Designing a minibinder against a Knr4/Smi1-like protein

How can a small helical protein hold a surface that mixes aromatic rings, charges and polar loops? Covering rings means shedding water, but any polar group buried along the way needs a new partner. That is the problem posed by this site on a Knr4/Smi1-like domain-containing protein from Enterobacterales. All structures and binding effects here are computed predictions, not experimental findings.

The target sequence: MTDRAMMYQKYLYSGFSFPDSFINYVSQSELEDIEPWWLFCSSSNYVDFWCEKVRELYPERKLIPFANWRYSDDIVCFDGEDTSGNPKVYYVHAFASSGWEDRGYTDDFTEWLKIASLESARNKEERAEDDV

The starting binder, 79 residues long: GKPTPAERAQIKADMDRVADDYARQTKLFMRRTEEFKREGRRTGRSHLANPAYIEARKAHEDFTDFLVDMYGALSAKLQ

In silico complex, binder last:
């Protein structure tokens, strides 16, 4: 199995390291189901697309995109300029004009994952109700 | 170089997912549009002038444009 984090190898900025929490998460044989959030490292094609796209859209930033809300162009990105080994996670609206793309942040991946898991559970409850 | 057979299969699967997302988004937006139309009939005001509809339409168009762009980028990898 290809290491999911290795798909990012050519896109990493100098001094950046993925946080251990992300590496541990994406190293699992089966990822936790956080639909409708999904990780781009499900395929190197999505990693390539999004890493190249954020560089095109926001060339003044060093963003490392890693997940998307399947119903929109909202994505989340690591701060690629952060050399602490535990970078912030930014919420980015991918087609917003420059300077209008930021929609908030979490202090790190662990915090983002907790929030994403709650959002996933809420969404699944809503879909189950619709199916009745 | 050219993608291997396994790489081609993965590209096609990724394209199929993008196409499915496009179809799903279109279906959701059509349902949302019907809701706006019903509200417009109830209030006597066209949904076309409703700020909430205008915003929802813009969001839909942005997302479907993104999906088309991604589909095209994936398709180009099959060359």
């Amino acid at each position: 199995m290809t290491d999911r984090a290795m798909m990012y190898q050519k896109y990493l900025y100098s001094g950046f390291s993925f946080p251990d929490s992300f590496i541990n998460y994406v190293s699992q044989s089966e990822l936790e189901d956080i639909e409708p959030w999904w990780l781009f490292c499900s395929s190197s094609n999505y990693v390539d697309f999004w890493c190249e796209k954020v560089r095109e859209l926001y060339p003044e930033r060093k963003l490392i995109p890693f997940a998307n809300w399947r119903y929109s162009d909202d994505i989340v990105c690591f701060d690629g300029e952060d050399t602490s080994g535990n970078p912030k996670v930014y919420y980015v609206h991918a087609f917003a004009s420059s300077g209008w793309e930021d929609r908030g942040y979490t202090d790190d991946f662990t915090e983002w994952l907790k929030i994403a898991s709650l959002e996933s559970a809420r969404n699944k409850e809503e879909r189950a109700e619709d199916d009745v | 170089g050219k993608p291997t057979p396994a790489e081609r299969a993965q590209i096609k699967a990724d394209m199929d997912r993008v196409a499915d997302d496009y179809a799903r988004q279109t279906k959701l937006f059509m349902r949302r549009t019907e809701e706006f139309k019903r509200e417009g009939r109830r209030t006597g005001r066209s949904h076309l002038a409703n700020p909430a509809y205008i915003e929802a339409r813009k969001a839909h168009e942005d997302f479907t444009d993104f999906l088309v762009d991604m589909y095209g980028a994936l398709s180009a990898k099959l060359q």

The target presents Y46, F49, W50 and K53 in a helical stretch, W38 and N68 on strands, and R70 to D73 and F95 to S97 in loops. The binder meets them with two helices. Every substitution is in the binder, and each round is compared with the best design so far.

Round 1 makes I11Y/R17K/F63Y. On the first helix, I11 grazes target N45 and R17 rests against target W38 and Y46. On the second, F63 lies along target R70 to D73. Does this set raise, lower or preserve binding?

Prediction: It lowers it sharply. The binder sits differently, Y11 and K17 find no lasting partners, and Y63 moves to target Y46, F49 and W50. No single substitution can be blamed.

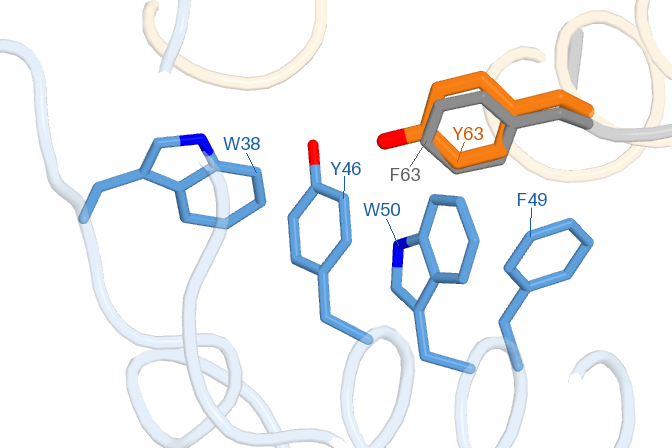
F63Y with target W38, Y46, F49 and W50, the old binder overlaid on the new pose; close-ups show old side chains gray, new ones orange and target residues blue. Each close-up shows one of several predicted models, with close polar atoms joined by dashes; the description keeps to bonds found in a majority of the models.

Round 2 returns to the starting design with Q10F/D21E. On the first helix, Q10 brushes target S43 and N45, while D21 forms a salt bridge with target R70. Is this a neutral change?

Prediction: No, it is strongly detrimental, and no reliable pose emerges. Glutamate's extra carbon may misplace the charge, or phenylalanine may suit its polar neighbors poorly.

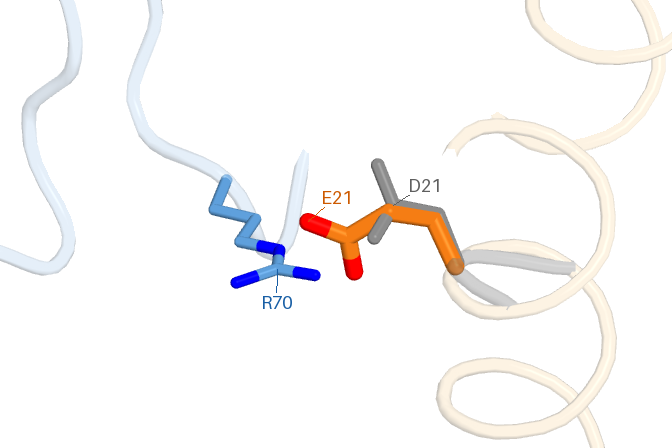
D21E and target R70, overlaid on the earlier pose.

Round 3 tries Q10H/I11R. Both original residues sit at the interface's edge, lightly touching target N45, with Q10 also near target S43. Does the binder bind better?

Prediction: No, it binds far worse, with no dependable placement. The sparse original contacts do not explain so large a loss.

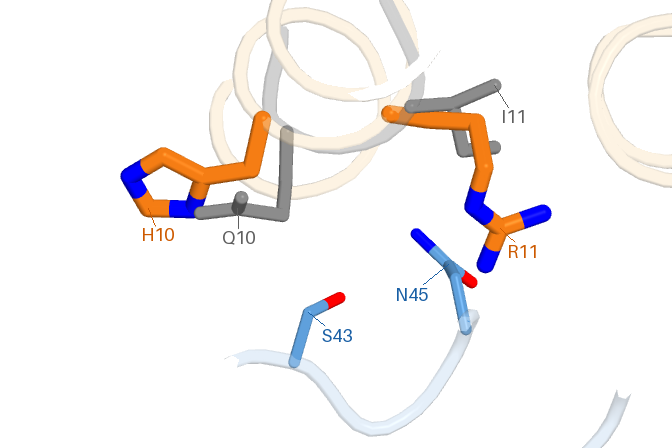
Q10H/I11R with target S43 and N45, overlaid on the earlier pose.

Round 4 is F66V. This second-helix phenylalanine nestles against target F49, W50 and F95. Does the binder attach better than before?

Prediction: No, it attaches less well. The pose changes, and valine only skims target N45 and F49. It is probably too small to cover three aromatic neighbors.

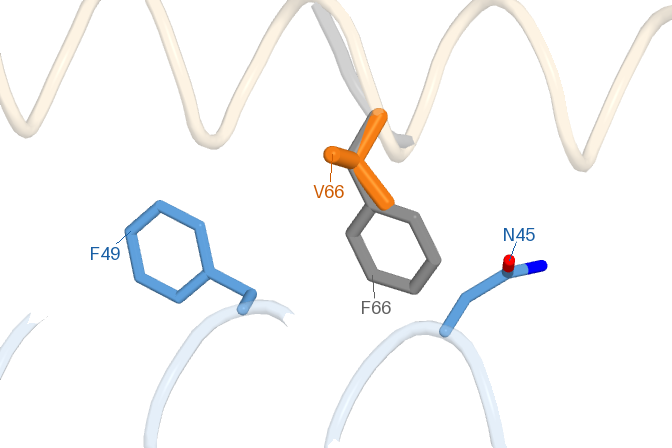
F66V with target N45 and F49, the old binder overlaid on the new pose.

Round 5 combines D21N/F63S. D21 pairs with target R70, and F63 covers the target loop from R70 to D73. Is this affinity-enhancing, affinity-reducing or affinity-neutral?

Prediction: Strongly affinity-reducing, leaving the pose uncertain. Asparagine lacks the charge for a salt bridge and serine lacks a ring, so either could be responsible.

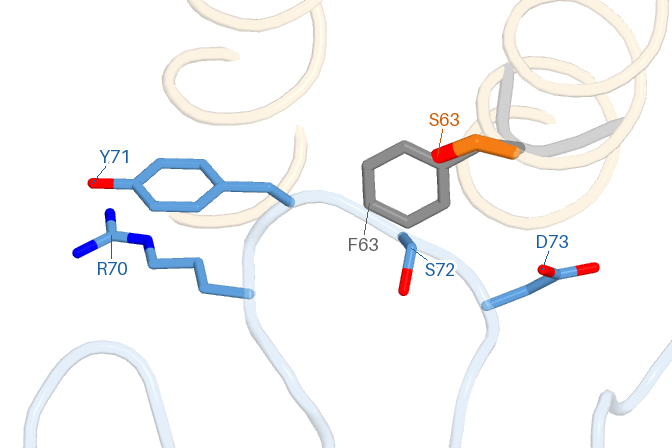
F63S with target R70, Y71, S72 and D73, overlaid on the earlier pose.

Round 6 brings Q25K/L28Y, about a turn apart on the first helix. Q25 hardly reaches target Y71, while L28 leans on it. Does the pair raise, lower or preserve binding?

Prediction: It raises it. K25 hydrogen-bonds to the backbone of target R70 and S72, and Y28 spreads across target Y71, S72 and D73. Binder V18 and D21 gain hydrogen bonds to target Y46, as binder D14 loses one. Lysine's amine and tyrosine's broad face seem to suit this loop. Both are carried forward.

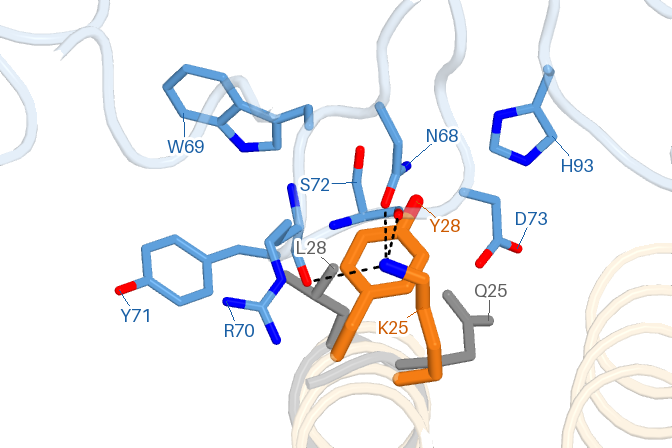
Q25K/L28Y with target N68 to D73 and H93, the old binder overlaid on the new pose.

Round 7 is E55D. From the second helix, E55 hydrogen-bonds to both the side chain and the backbone of target S97. Is shortening it neutral?

Prediction: No, it is very detrimental. D55 keeps the side-chain bond but loses the backbone bond. The pose shifts, and binder D14 lets go of target S43 and N45. The charge is unchanged, so reach is the likely issue.

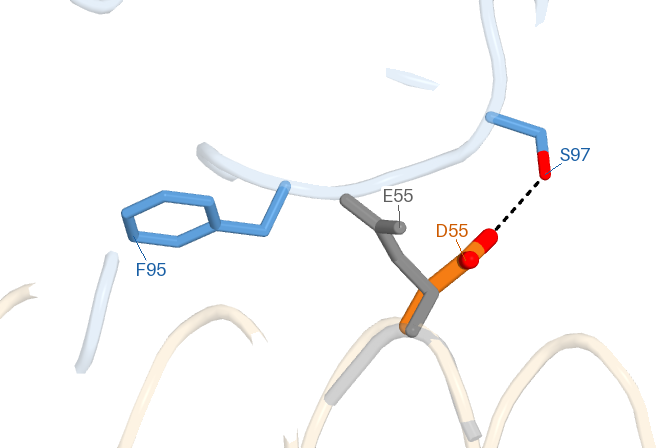
E55D with target F95 and S97, the old binder overlaid on the new pose.

Round 8 makes K25Y/E55T/D62E. K25 bonds to the backbone of target R70 and S72, E55 holds target S97, and D62, also on the second helix, lies against target F95. Does binding improve?

Prediction: No, it becomes much worse. In a shifted pose, Y25 hydrogen-bonds to target W38, N68 and Y71, T55 rests on target L57 and F95, and E62 pairs with target K53. These gains apparently cannot offset the lost bonds to target S43, N45 and S97.

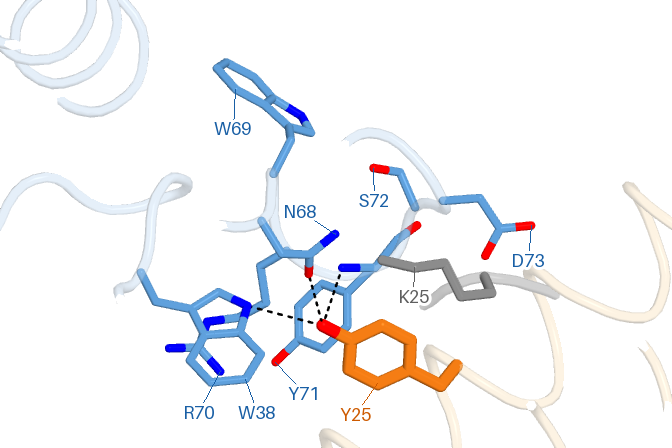
K25Y with target W38 and N68 to D73.

Round 9 reverses a charge near the end of the second helix with K77E. In the best design so far, K77 makes only glancing contact with target N45. Does the binder attach better?

Prediction: No, it attaches far less well. E77 has no stable partner, the pose shifts, and binder D14 again loses target S43 and N45. Repulsion from target D48, which paired with K77 in the starting design, is one possible cause.

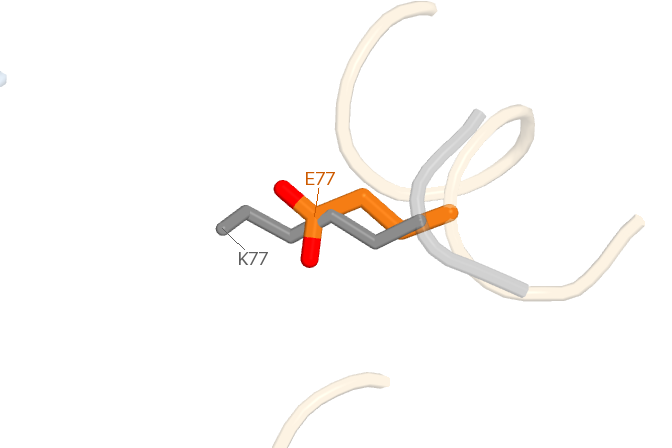
K77E, the old binder overlaid on the new pose, with no target residue close enough to draw.

Round 10 tries R24M/Y28T/M70L. On the first helix, R24 hydrogen-bonds to target Y71 but lies near the like charge of target R70, and Y28 covers target Y71 to D73. On the second, M70 touches target Y46 and F49. Is this affinity-enhancing, affinity-reducing or affinity-neutral?

Prediction: Strongly affinity-reducing. M24 touches only target Y71, T28 bonds to that residue's backbone, and L70 trades target F49 for N45. Thinner packing may be the cost, though the three effects cannot be separated.

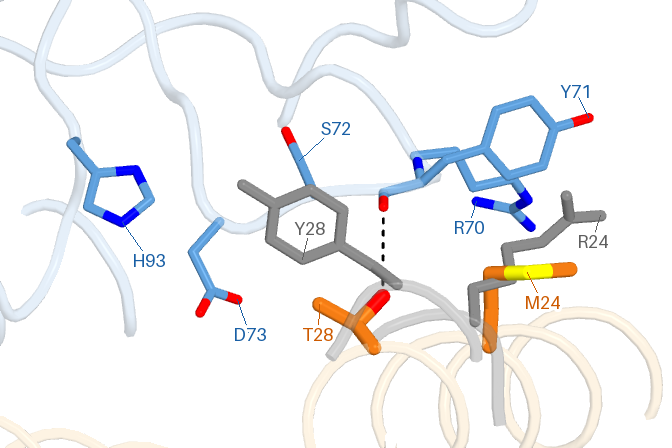
R24M/Y28T with target R70 to D73 and H93.

Round 11 is Y28H alone, replacing the ring that spans target Y71, S72 and D73. Does it raise, lower or preserve binding?

Prediction: It lowers it. Histidine scarcely meets target Y71, and hydrogen bonds from binder V18 and D21 to target Y46, and from binder E55 to target S97, disappear. Tyrosine's larger ring probably helps seat the whole binder.

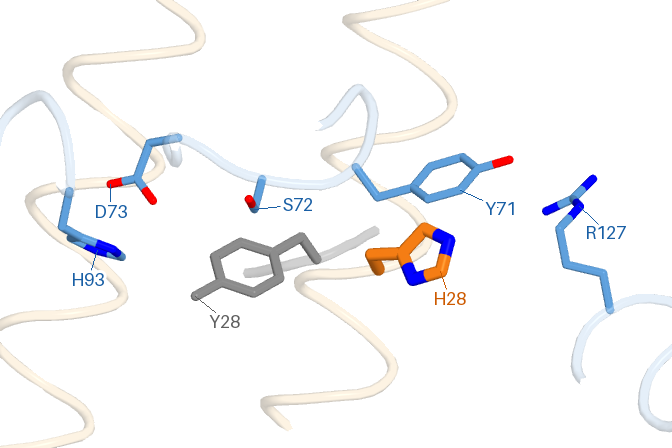
Y28H with target Y71, S72, D73, H93 and R127.

Round 12 is R17H. The arginine lies against target W38 and Y46, close to the positive charge of target R70. Is the change neutral?

Prediction: No, it is beneficial. H17 keeps both aromatic contacts, adds packing against target R70, and hydrogen-bonds to it through side chain and backbone. A mostly uncharged ring plausibly turns a repelling neighbor into a partner. H17 is carried forward.

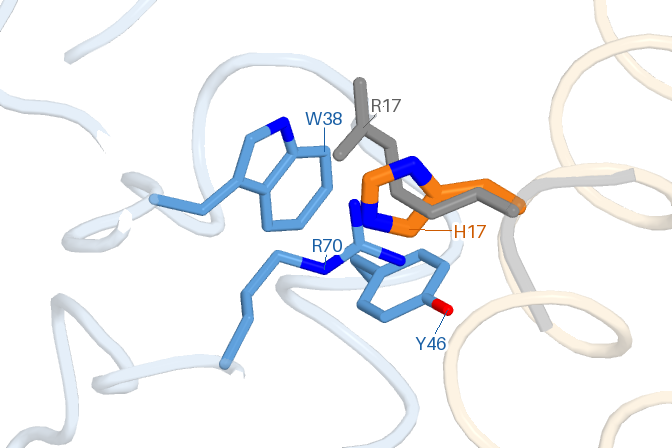
R17H with target W38, Y46 and R70.

Round 13 combines K25L/D62Y/M70I. K25 now bonds to target N68 as well as the loop backbone, D62 touches target F95, and M70 touches target Y46 and F49. Does the binder bind better?

Prediction: No, it binds much worse, and no trustworthy pose is found. Leucine cannot make lysine's hydrogen bonds, although the other substitutions may also contribute.

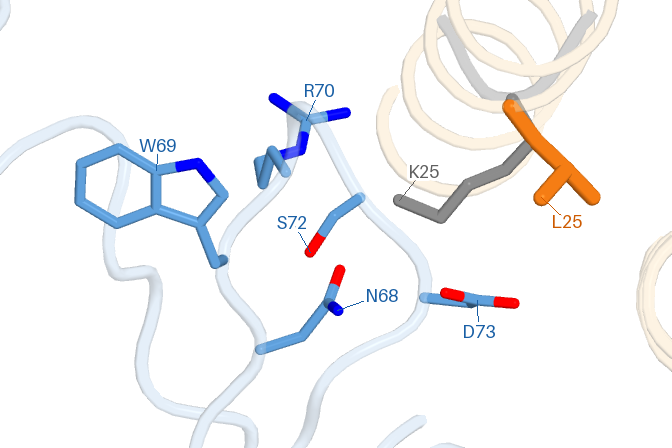
K25L with target N68, W69, R70, S72 and D73, overlaid on the earlier pose.

Round 14 makes R24L/A52R/F63Y. R24 lies against target R70 and Y71, A52 on the second helix has no regular partner, and F63 now sits against target W50, D73 and F95. Does the binder attach better?

Prediction: Yes, it attaches better, although binder D20 loses a salt bridge to target R70. L24 and Y63 keep their predecessors' packing, and R52 stays out of contact. Removing another positive charge beside target R70 may help, but no substitution is isolated. F63Y also appeared in round 1, so its company or setting seems to matter. All three are carried forward.

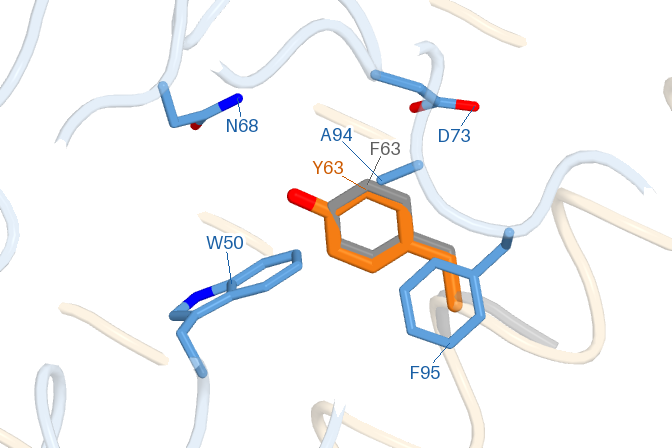
F63Y with target W50, N68, D73, A94 and F95.

Round 15 tries L24F/L74M. L24 rests on target R70 and Y71, and L74, on the second helix, on target N45 and F49. Is this affinity-enhancing, affinity-reducing or affinity-neutral?

Prediction: Roughly affinity-neutral. F24 keeps the same partners, M74 exchanges target F49 for Y46, and binder D14 loses its bond to target N45. One nonpolar pair seems to serve about as well as the other. The leucines stay.

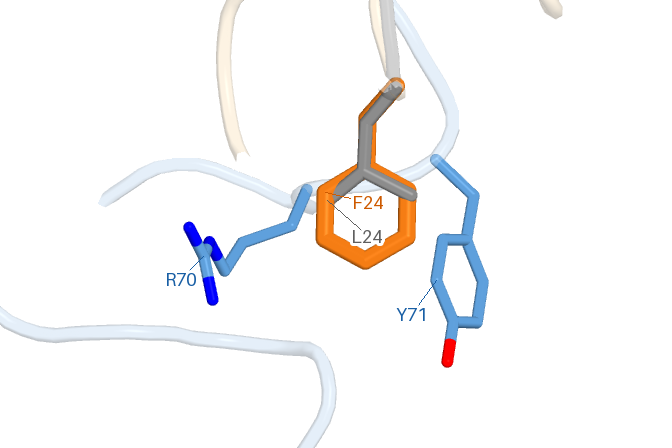
L24F with target R70 and Y71.

Round 16 restores the original glutamine with K25Q. The lysine bonds to target N68 and the backbone of target R70 and S72. Does this raise, lower or preserve binding?

Prediction: It lowers it greatly. Of those bonds, Q25 keeps only the one to target S72. The pose shifts, and binder D14 loses target S43 and N45. Lysine's long, charged side chain probably ties these groups together as glutamine cannot.

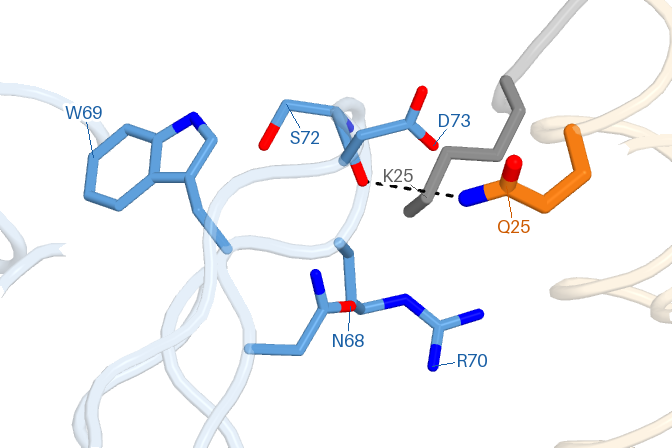
K25Q with target N68, W69, R70, S72 and D73, the old binder overlaid on the new pose.

Round 17 is D20E. This first-helix aspartate only just reaches target R70. Is lengthening it neutral?

Prediction: Yes, about neutral. E20 forms a salt bridge with target R70, but perhaps adds little because binder D21 already pairs with that arginine. D20 stays.

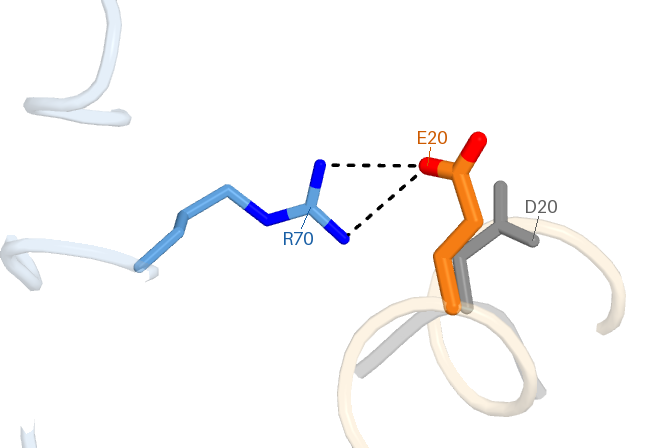
D20E with target R70.

The best design overall comes from round 14 and carries R17H/R24L/Q25K/L28Y/A52R/F63Y. It is predicted to bind far better than the start, with a confidently modelled interface.

Its sequence: GKPTPAERAQIKADMDHVADDYALKTKYFMRRTEEFKREGRRTGRSHLANPRYIEARKAHEDYTDFLVDMYGALSAKLQ

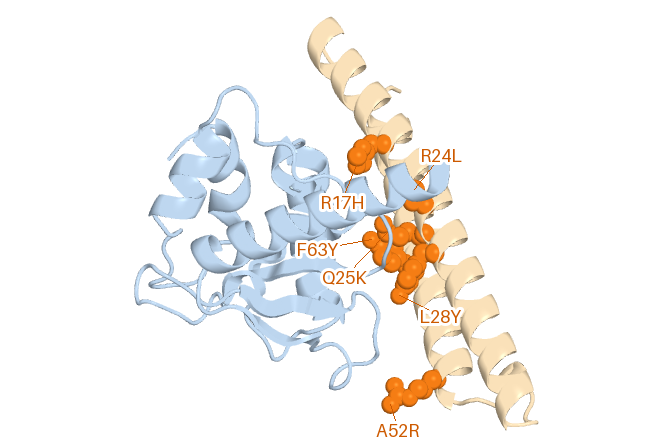
The final complex, with the target pale blue, the binder pale orange and side chains that differ from the start as orange spheres.

What, then, does this target want? Along the binder's first helix, the predictions favor histidine at 17 between target W38, Y46 and R70, lysine at 25 for target N68 and the loop backbone, and tyrosine at 28 across target Y71 to D73. Binder D14 bonds to target S43 and N45, D21 pairs with target R70, and position 24 accepts leucine or phenylalanine, though the evidence for these three is less direct.

Along the second helix, the predictions favor glutamate at 55, long enough to reach the backbone of target S97, and a large ring at 66 against target F49, W50 and F95. Binder Y63, M70, A73 and L74 complete the packing over the target's aromatic patch.

The predictions argue against shrinking binder residues 25, 28, 55 or 66, against an acid at 77, and against arginine at 17, beside target R70. They also suggest that a new salt bridge or hydrogen bond is worth little if the binder must slide off its existing contacts to make it.